Engineer: The target is the DUF1018 domain-containing protein from Bacteroidota, and the binder is a nanobody. Residues are numbered sequentially along each chain shown.

Target sequence: MSITKQQNSILHGLLSANRLMDQKETLVQTFTAGRSKSSKDLTFQEAGELITHLKAIDSGHKMRRKIIKLAHEMGWKQPGGKIDLHAIDTWCLTYGFGKKRLNQYTNQELPKLVTQFENGPYKHYLHNF

Starting nanobody, the first parent: QVQLVESGGGLVQAGDSLRLSCAASGRTYSILKLGWFRQAPGKERERVASILTSSGTTDYADSVKGRFTISRDNAKRTLYLQMNTLKPEDTAVYYCAAKDDDNKIYWGQGTQVTVSS

The two are predicted to dock like this:
């Protein structure tokens, strides 16, 4: 049973949203066990597995970007206006559960970290001038 | 380096509406947060509402939620406070405030709002 139109649309959307279009052929080759580089040659099951893989990547990227966006809104910037990723990592290492850098949290850990950041420093920033 | 000038205060009756304006000048591009505060006689200055300049996210004191609305016009560099369903307890001097990327806070001189019963 071949990849559906819906699966192919979801696959391309996830690749685009996560800046993975340049890796599409490699990913398809991996999930077809070397059989093809073309997404149209994925079976229904292979496409499902690839989509599940990409959804996990997408979920992690979104959660990290949320923390980065909130920190930027709070003025956690370097001179010149760039986001201060070091300040975010320092907060994670000092106060974040798990005590690790932002990029070291797993997808299973990231929801708790996002909640901690939102309900802690971000909520305090919104409520206090 | 940031100057704030409030206007629009006055004497109104309970239930009336009033809109305050705050004109900003100077180095306004560095401002991360804008807000309105008020101070009634014998009381501490309290935050009424705030808005983040990057996202437009707002926050309100519980006493004014649903009645007051903070907004801004970036082109005019003006902050507004729309005050609806005014009550005598809203009587205060209202101050515009701005917070920059160095956490420095700038204050206006204030505008009096008086709500009679």
């Amino acid at each position: 049973m071949s990849i559906t139109k819906q699966q192919n649309s979801i696959l391309h959307g996830l690749l685009s949203a996560n800046r993975l279009m340049d890796q599409k052929e490699t990913l398809v080759q991996t999930f077809t066990a070397g059989r093809s580089k073309s997404s149209k040659d994925l079976t229904f099951q292979e496409a499902g597995e690839l989509i599940t893989h990409l959804k996990a990547i997408d979920s992690g990227h979104k959660m990290r970007r949320k923390i980065i966006k909130l920190a930027h809104e709070m003025g956690w910037k370097q001179p010149g206006g760039k986001i201060d990723l070091h300040a975010i990592d320092t907060w994670c290492l000092t106060y974040g559960f798990g005590k690790k850098r932002l990029n070291q949290y797993t997808n299973q850990e990231l929801p708790k970290l996002v909640t901690q950041f939102e309900n802690g420093p971000y909520k305090h920033y919104l409520h206090n001038f | 380096q940031v100057q704030l000038v409030e206007s629009g205060g006055g004497l109104v009756q309970a239930g009336d509406s009033l809109r305050l304006s705050c004109a900003a000048s100077g180095r306004t591009y560095s401002i991360l947060k804008l807000g309105w505060f008020r101070q009634a006689p014998g009381k501490e200055r309290e935050r009424v509402a705030s808005i983040l300049t990057s996202s437009g996210t707002t926050d309100y004191a519980d006493s004014v939620k649903g009645r007051f609305t903070i907004s801004r016009d970036n082109a005019k560099r003006t902050l507004y406070l729309q005050m609806n369903t005014l009550k005598p307890e809203d009587t205060a001097v209202y101050y515009c405030a701005a917070k920059d990327d160095d956490n420095k806070i700038y204050w206006g001189q204030g505008t009096q709002v008086t709500v009679s019963s």

Every structure and binding effect discussed here is computed, not measured, so whether any of these designs really binds is unknown.

Engineer: The first variant is Ser55Glu, in the binder's CDR2. How does it fare?

Analyst: It underperforms the parent in silico by a large margin. In the parent, Ser55 hydrogen-bonds to the target's Glu73, a helix residue, and packs against it. The model gives no reliable placement for Glu55, so its own contacts can't be read. A likely reason is repulsion, since the substitution sets a second negative charge near Glu73.

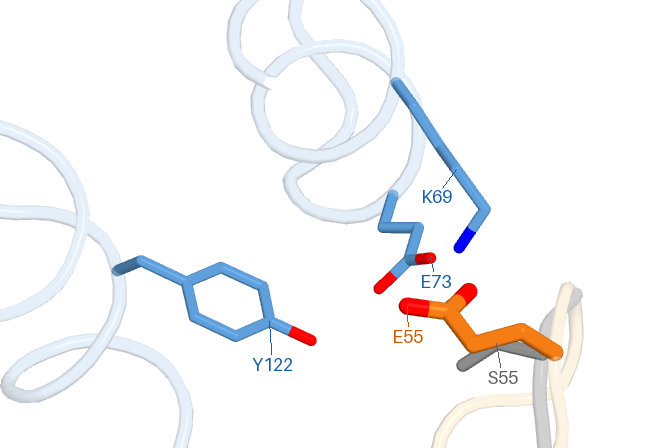
Ser55Glu laid onto the earlier design's pose, with the old side chain in gray, the new one in orange, and target residues Lys69, Glu73 and Tyr122 in blue. Dashes in these pictures mark polar contacts in a single prediction; some don't hold up in repeat predictions, and the text doesn't count them.

Engineer: Ser55 stays, then. Next is Leu34Phe in CDR1, which swaps an aliphatic side chain for an aromatic one.

Analyst: The calculation sees essentially no difference, so the parent stands. Leu34 makes only marginal contact with the target's Phe129, in the loop at the end of the chain, and Phe34 does no more. The side chain probably sits too far out of the interface for its shape to matter much.

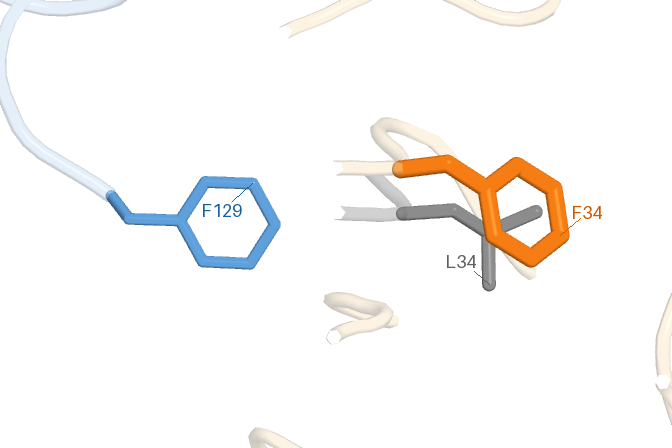
Close-up of Leu34Phe beside target residue Phe129.

Engineer: What about Thr57Ser in CDR2? It keeps the hydroxyl and drops a methyl group.

Analyst: That substitution is disfavored by the calculation. Thr57 packs against the target's Leu126, on a helix, whereas the position of Ser57 is too uncertain to interpret. The missing methyl may matter, because it is the part of threonine best suited to a greasy neighbor like leucine.

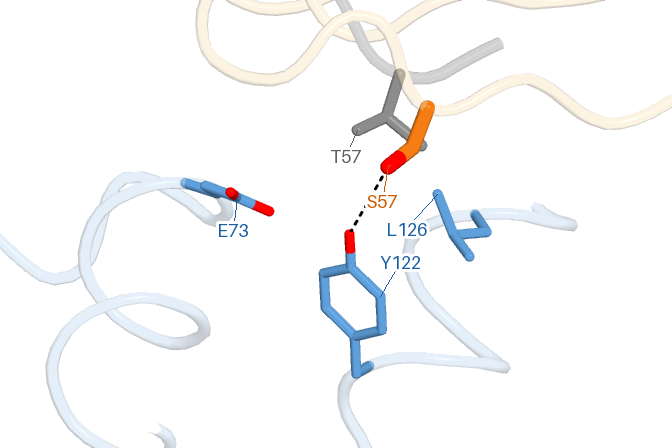
Close-up of Thr57Ser with target residues Glu73, Tyr122 and Leu126.

Engineer: Keeping Thr57, the next variant is Ala97Phe, in CDR3.

Analyst: It is predicted to destabilize the complex strongly. Ala97 is a small residue resting against the target's Phe129. No dependable pose emerges for Phe97. Aromatic rings can pair well, so polarity is not the obvious problem; the bulk is, as there may be no room for a large ring where a methyl group fits.

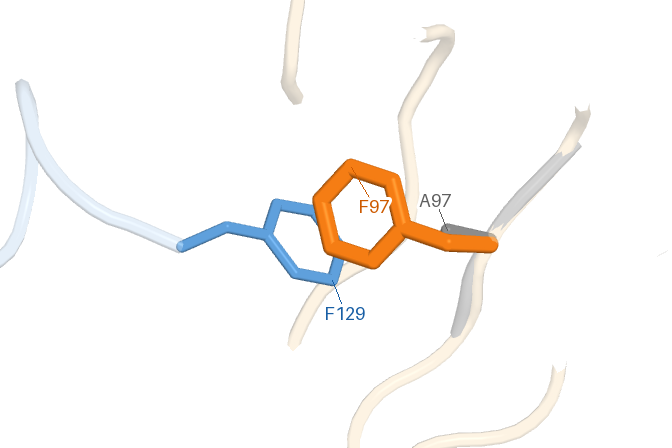
Ala97Phe laid onto the earlier design's pose, with target residue Phe129.

Engineer: And Leu52Trp, back in CDR2?

Analyst: The variant falls far below the parent in silico. Leu52 packs on the target's Tyr125 and Leu126, two neighbors on the same helix. Trp52 can't be placed with confidence. Since tryptophan is also hydrophobic, its size is the likelier difficulty.

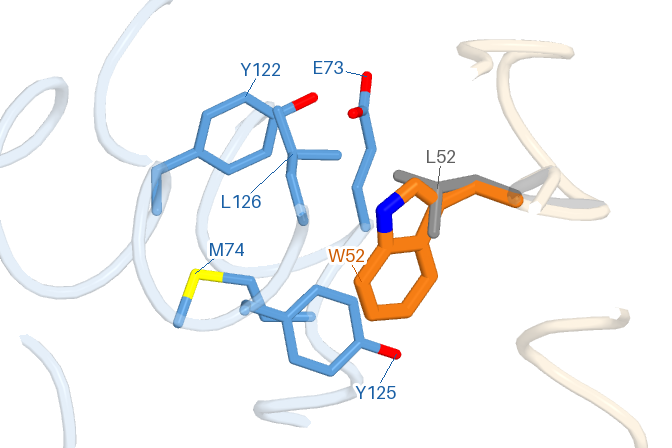
Leu52Trp laid onto the earlier design's pose, with target residues Glu73, Met74, Tyr122, Tyr125 and Leu126.

Engineer: So Leu52 remains. Ser50Asp, also in CDR2, adds a negative charge.

Analyst: The calculation disfavors it heavily. Ser50 packs against the target's Phe129, and the contacts of Asp50 are left unresolved. A charged carboxylate is a poor match for an aromatic ring, which plausibly accounts for the loss.

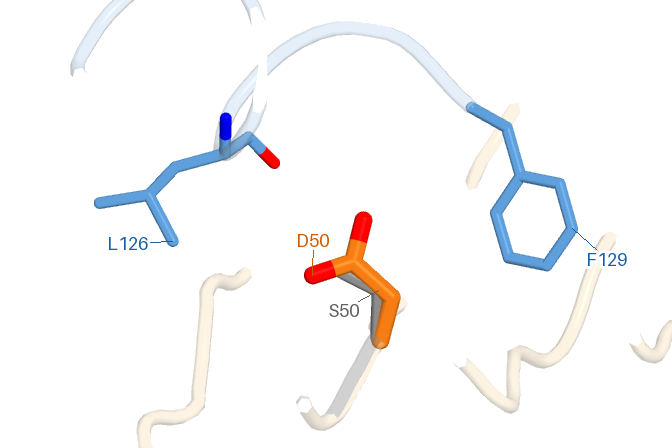
Ser50Asp laid onto the earlier design's pose, with target residues Leu126 and Phe129.

Engineer: Next, Lys33Tyr in CDR1.

Analyst: This one is predicted to destabilize the complex by a wide margin. In the parent, the Lys33 side chain hydrogen-bonds to the backbone of the target's Tyr125 and Asn128 while packing on Tyr125 and Phe129. The model offers no trustworthy arrangement for Tyr33. The substitution removes a positively charged amine that serves both roles, and tyrosine apparently doesn't replace it.

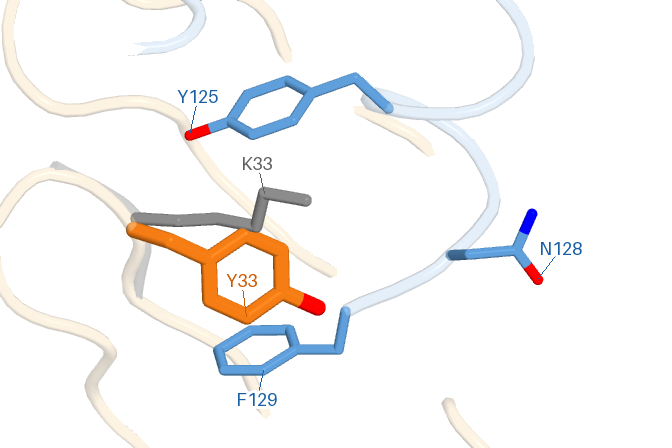
Lys33Tyr laid onto the earlier design's pose, with target residues Tyr125, Asn128 and Phe129.

Engineer: With Lys33 kept, consider Leu52Ile, a much gentler substitution at a position already tried.

Analyst: It performs on a par with the parent, which is therefore retained. Ile52 keeps the packing on the target's Tyr125 and Leu126 and also reaches Glu73 and Tyr122, yet the added contacts bring no predicted benefit. The two side chains are similar in size and greasiness, which fits the near tie.

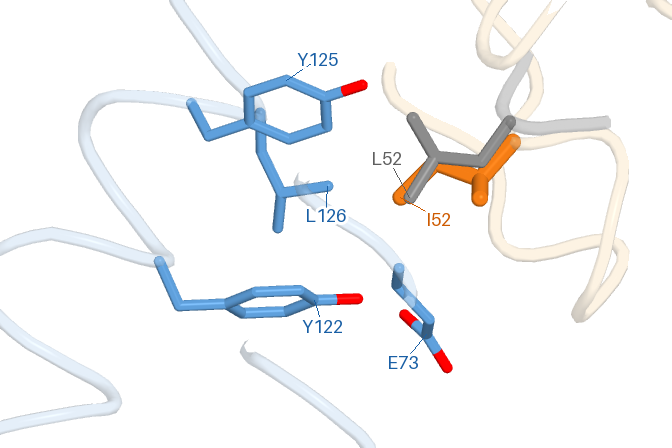
Close-up of Leu52Ile with target residues Glu73, Tyr122, Tyr125 and Leu126.

Engineer: How about Leu32Ser in CDR1?

Analyst: It underperforms in silico. Leu32 sits at the rim, only grazing the target's Met74, Gly75, Lys77 and Tyr125, and Ser32 has no clear modelled position. Serine is smaller and more polar, so it probably gives up what little hydrophobic contact there is.

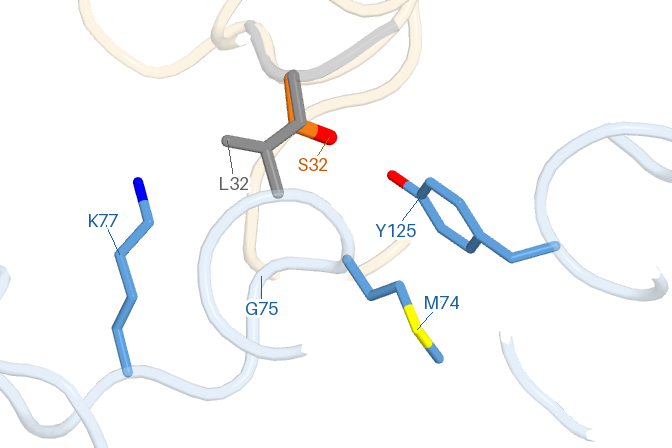
Leu32Ser laid onto the earlier design's pose, with target residues Met74, Gly75, Lys77 and Tyr125.

Engineer: Leu32 stays. Gly35Arg, also in CDR1, puts a long charged side chain where there was none.

Analyst: The complex is predicted to be greatly destabilized. Gly35 lies close to the target's Phe129 but makes little contact with it, and Arg35 can't be positioned reliably. Sheer size is the simplest explanation, with a charge beside an aromatic residue as a possible second cost.

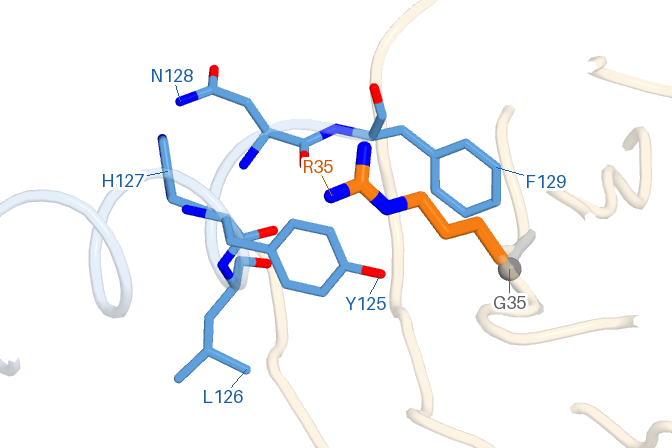
Gly35Arg laid onto the earlier design's pose, with target residues Tyr125, Leu126, His127, Asn128 and Phe129.

Engineer: Back to CDR2 with Ser55Asn, which is polar but uncharged.

Analyst: It is disfavored too, though less severely than Ser55Glu. The parent's Ser55 hydrogen-bonds to the target's Glu73, and the model is unsure where Asn55 goes. Asparagine could in principle hydrogen-bond as well, so the contacts don't explain this result.

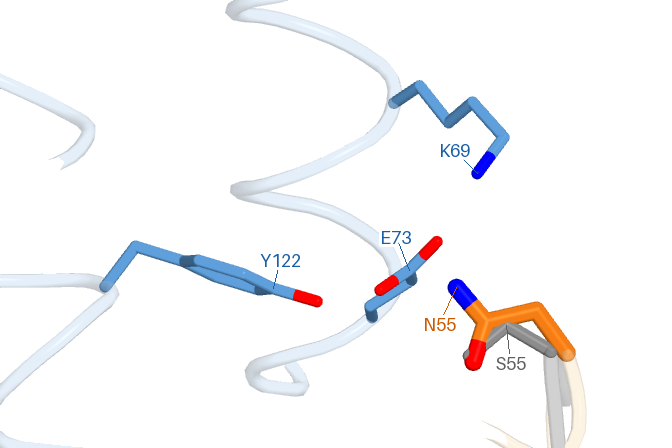
Ser55Asn laid onto the earlier design's pose, with target residues Lys69, Glu73 and Tyr122.

Engineer: Then Leu52Asp, at a position where isoleucine matches leucine.

Analyst: It does far worse than the parent in silico. Leu52's packing on the target's Tyr125 and Leu126 is hydrophobic in character, and Asp52 has no pose worth reading. Putting a charge against that surface is the probable cost.

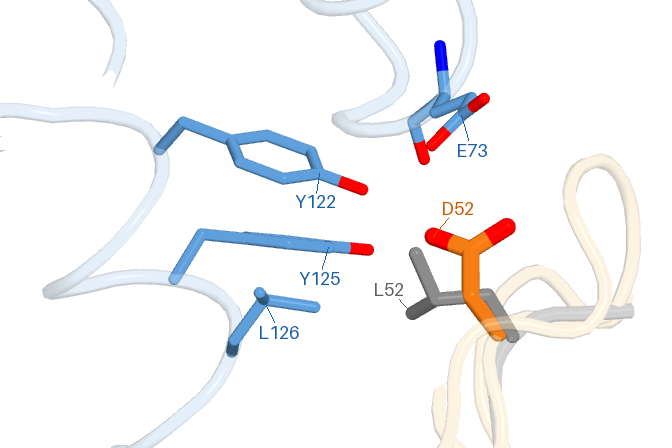
Leu52Asp laid onto the earlier design's pose, with target residues Glu73, Tyr122, Tyr125 and Leu126.

Engineer: Leu52 is retained. Now Ser50Ile, again in CDR2.

Analyst: This variant outperforms the parent in silico, so Ile50 is carried forward. Both side chains pack on the target's Phe129, so the list of contacts hardly changes. What differs is character: isoleucine offers a larger, greasier surface, which likely suits the phenylalanine better than a small hydroxyl does.

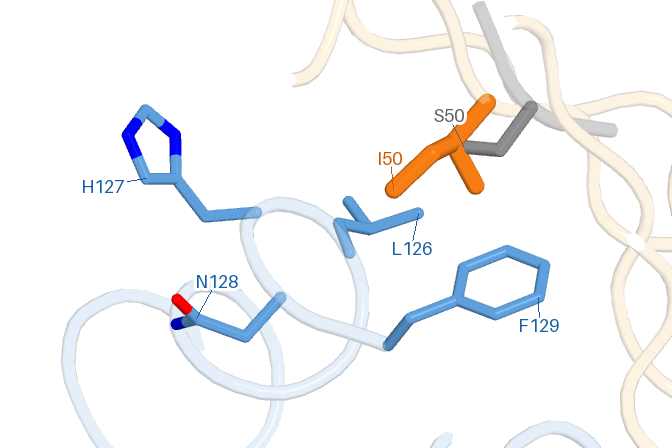
Close-up of Ser50Ile with target residues Leu126, His127, Asn128 and Phe129.

Engineer: On the parent with Ile50, the next substitution is Leu52Gly, which removes the side chain altogether.

Analyst: The calculation favors it, and Gly52 joins Ile50 in the new parent. Locally this looks like a loss: Leu52 packs on the target's Tyr122, Tyr125 and Leu126, while Gly52 only skims Tyr122 and Leu126. Elsewhere, Leu32 now packs on Glu73, and both Lys33 and Ile50 on Leu126. Against that, hydrogen bonds go missing from Lys33 to the backbone of Asn128, from Arg47 to the backbone of His127, and from Ser55 to Glu73. Perhaps the smaller residue lets the binder settle differently, but the contacts alone don't settle the matter.

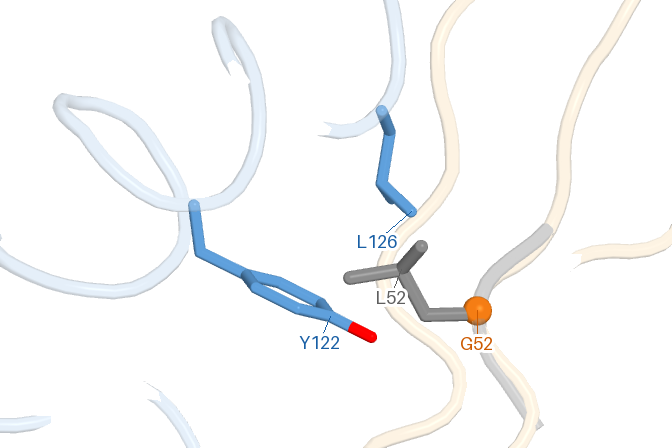
Leu52Gly, with the old binder laid onto the new pose, and target residues Tyr122 and Leu126.

Engineer: Does Ile50 still matter with Gly52 in place? The variant is Ile50Ser.

Analyst: Reverting it is predicted to destabilize the complex, so Ile50 stays. Ile50 packs on the target's Leu126 and Phe129. Ser50 keeps Phe129 but trades the Leu126 packing for a hydrogen bond to that residue's backbone, and Arg47 regains its bond to the backbone of His127. Those polar gains seem not to repay the lost hydrophobic contact.

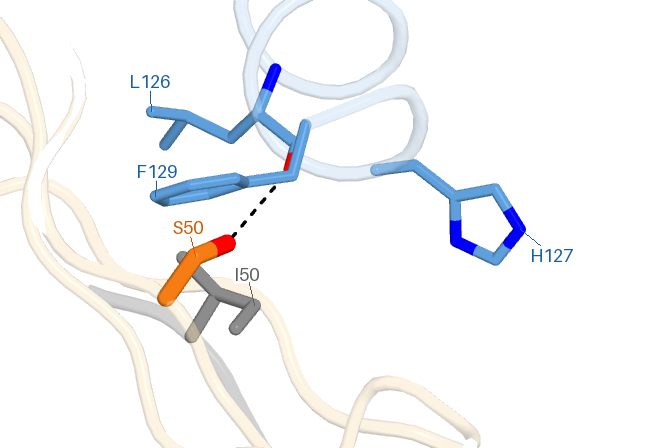
Close-up of Ile50Ser with target residues Leu126, His127 and Phe129.

Engineer: Ser55Leu next, on the parent with Ile50 and Gly52.

Analyst: It is predicted to stabilize the complex, and Leu55 is carried forward. In this parent, Ser55 packs on the target's Leu70 and Tyr122; Leu55 packs on Leu70 and Lys66, along a helix. Nearby, Ser54 packs on Lys69 and its backbone hydrogen-bonds to Glu73, while Thr57 adds packing on Lys123. A greasy side chain facing Leu70 is a sensible match.

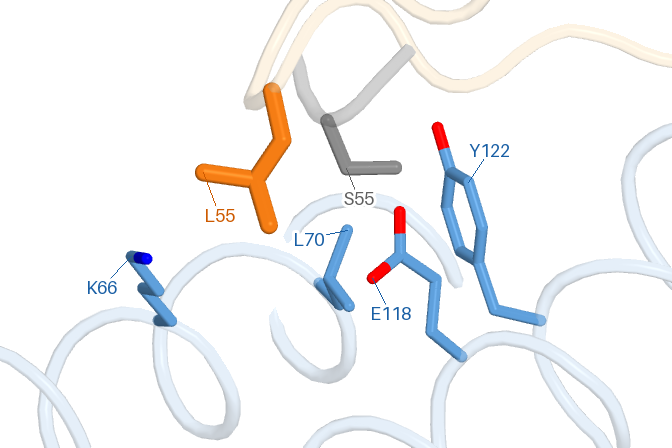
Close-up of Ser55Leu with target residues Lys66, Leu70, Glu118 and Tyr122.

Engineer: Now Ile50Ser again, this time with Leu55 present.

Analyst: It is disfavored once more, and Ile50 is kept. Ser50 again gives up packing on the target's Leu126 for a hydrogen bond to its backbone, while holding on to Phe129. Ser54 also loses its packing on Lys69, Thr57 loses its hydrogen bond and packing with Glu118, and the binder's Lys65 comes close to the target's like-charged Lys123. The smaller, more polar side chain again looks like the weaker partner.

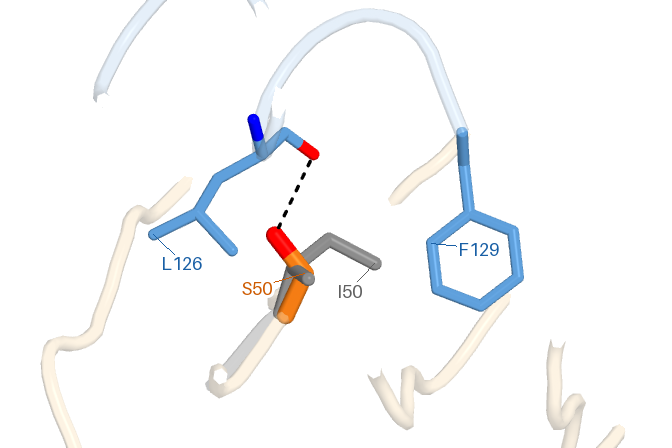
Close-up of Ile50Ser, in the parent carrying Leu55, with target residues Leu126 and Phe129.

Engineer: And Thr58Asp, in CDR2?

Analyst: It underperforms the parent in silico, so Thr58 stays. The backbone of Thr58 hydrogen-bonds to the target's Lys123; Asp58 loses that bond and merely brushes Lys123 and Leu126. Leu32 also lets go of Glu73, and Leu55 of Lys66 and Leu70. Opposite charges on Asp58 and Lys123 might have been expected to help, so simple charge pairing doesn't explain the result. The loss goes along with a wider loosening of contacts.

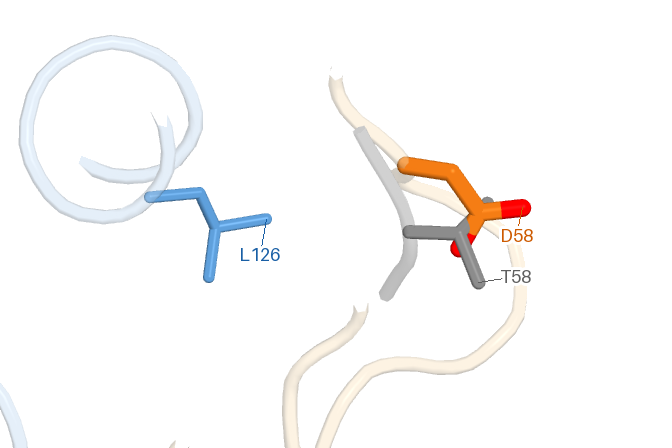
Close-up of Thr58Asp with target residue Leu126.

Engineer: Which design stands as the overall best?

Analyst: The one carrying Ser50Ile, Leu52Gly and Ser55Leu. It is predicted to outperform the starting nanobody by a large margin, though its modelled interface earns only moderate confidence.

Final nanobody sequence: QVQLVESGGGLVQAGDSLRLSCAASGRTYSILKLGWFRQAPGKERERVAIIGTSLGTTDYADSVKGRFTISRDNAKRTLYLQMNTLKPEDTAVYYCAAKDDDNKIYWGQGTQVTVSS

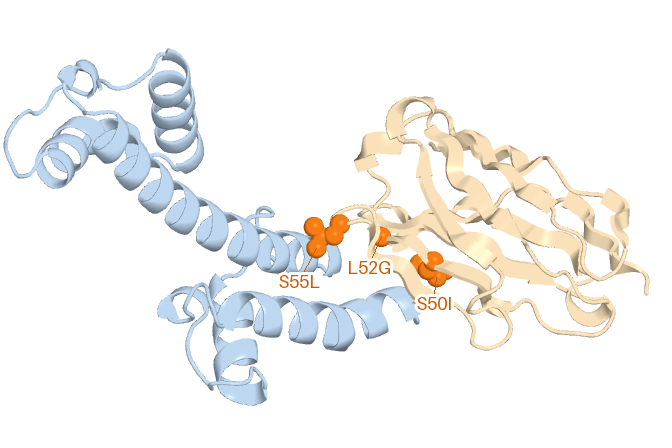
The whole final complex, with the target in pale blue, the binder in pale orange, and the side chains that differ from the start as orange spheres.

Engineer: What does this target want from a binder?

Analyst: The predictions favor a hydrophobic CDR2 set against the target's helices and its Phe129 loop. Position 50 wants a greasy, mid-sized side chain for Leu126 and Phe129: isoleucine beats serine in every parent tried, and aspartate fares badly. Position 55 favors leucine against Leu70 and Lys66, but that is tested only with Ile50 and Gly52 present; glutamate and asparagine lose in the starting design. At position 52, avoid tryptophan and aspartate. Leucine and isoleucine are equivalent there at the start, and glycine is better once Ile50 is in place, for reasons that remain unclear.

Threonine is preferred at 57 over serine, and at 58 over aspartate. In CDR1, keep Lys33, which combines hydrogen bonding to the target's backbone with packing, and keep Leu32. Near Phe129, the predictions favor small residues at 35 and 97, where arginine and phenylalanine respectively are strongly disfavored. Phe37, Arg47, Ser54, Asp59, Lys99 and Ile105 also touch the target in the final model, but no substitution tests them, so their importance is still an open question.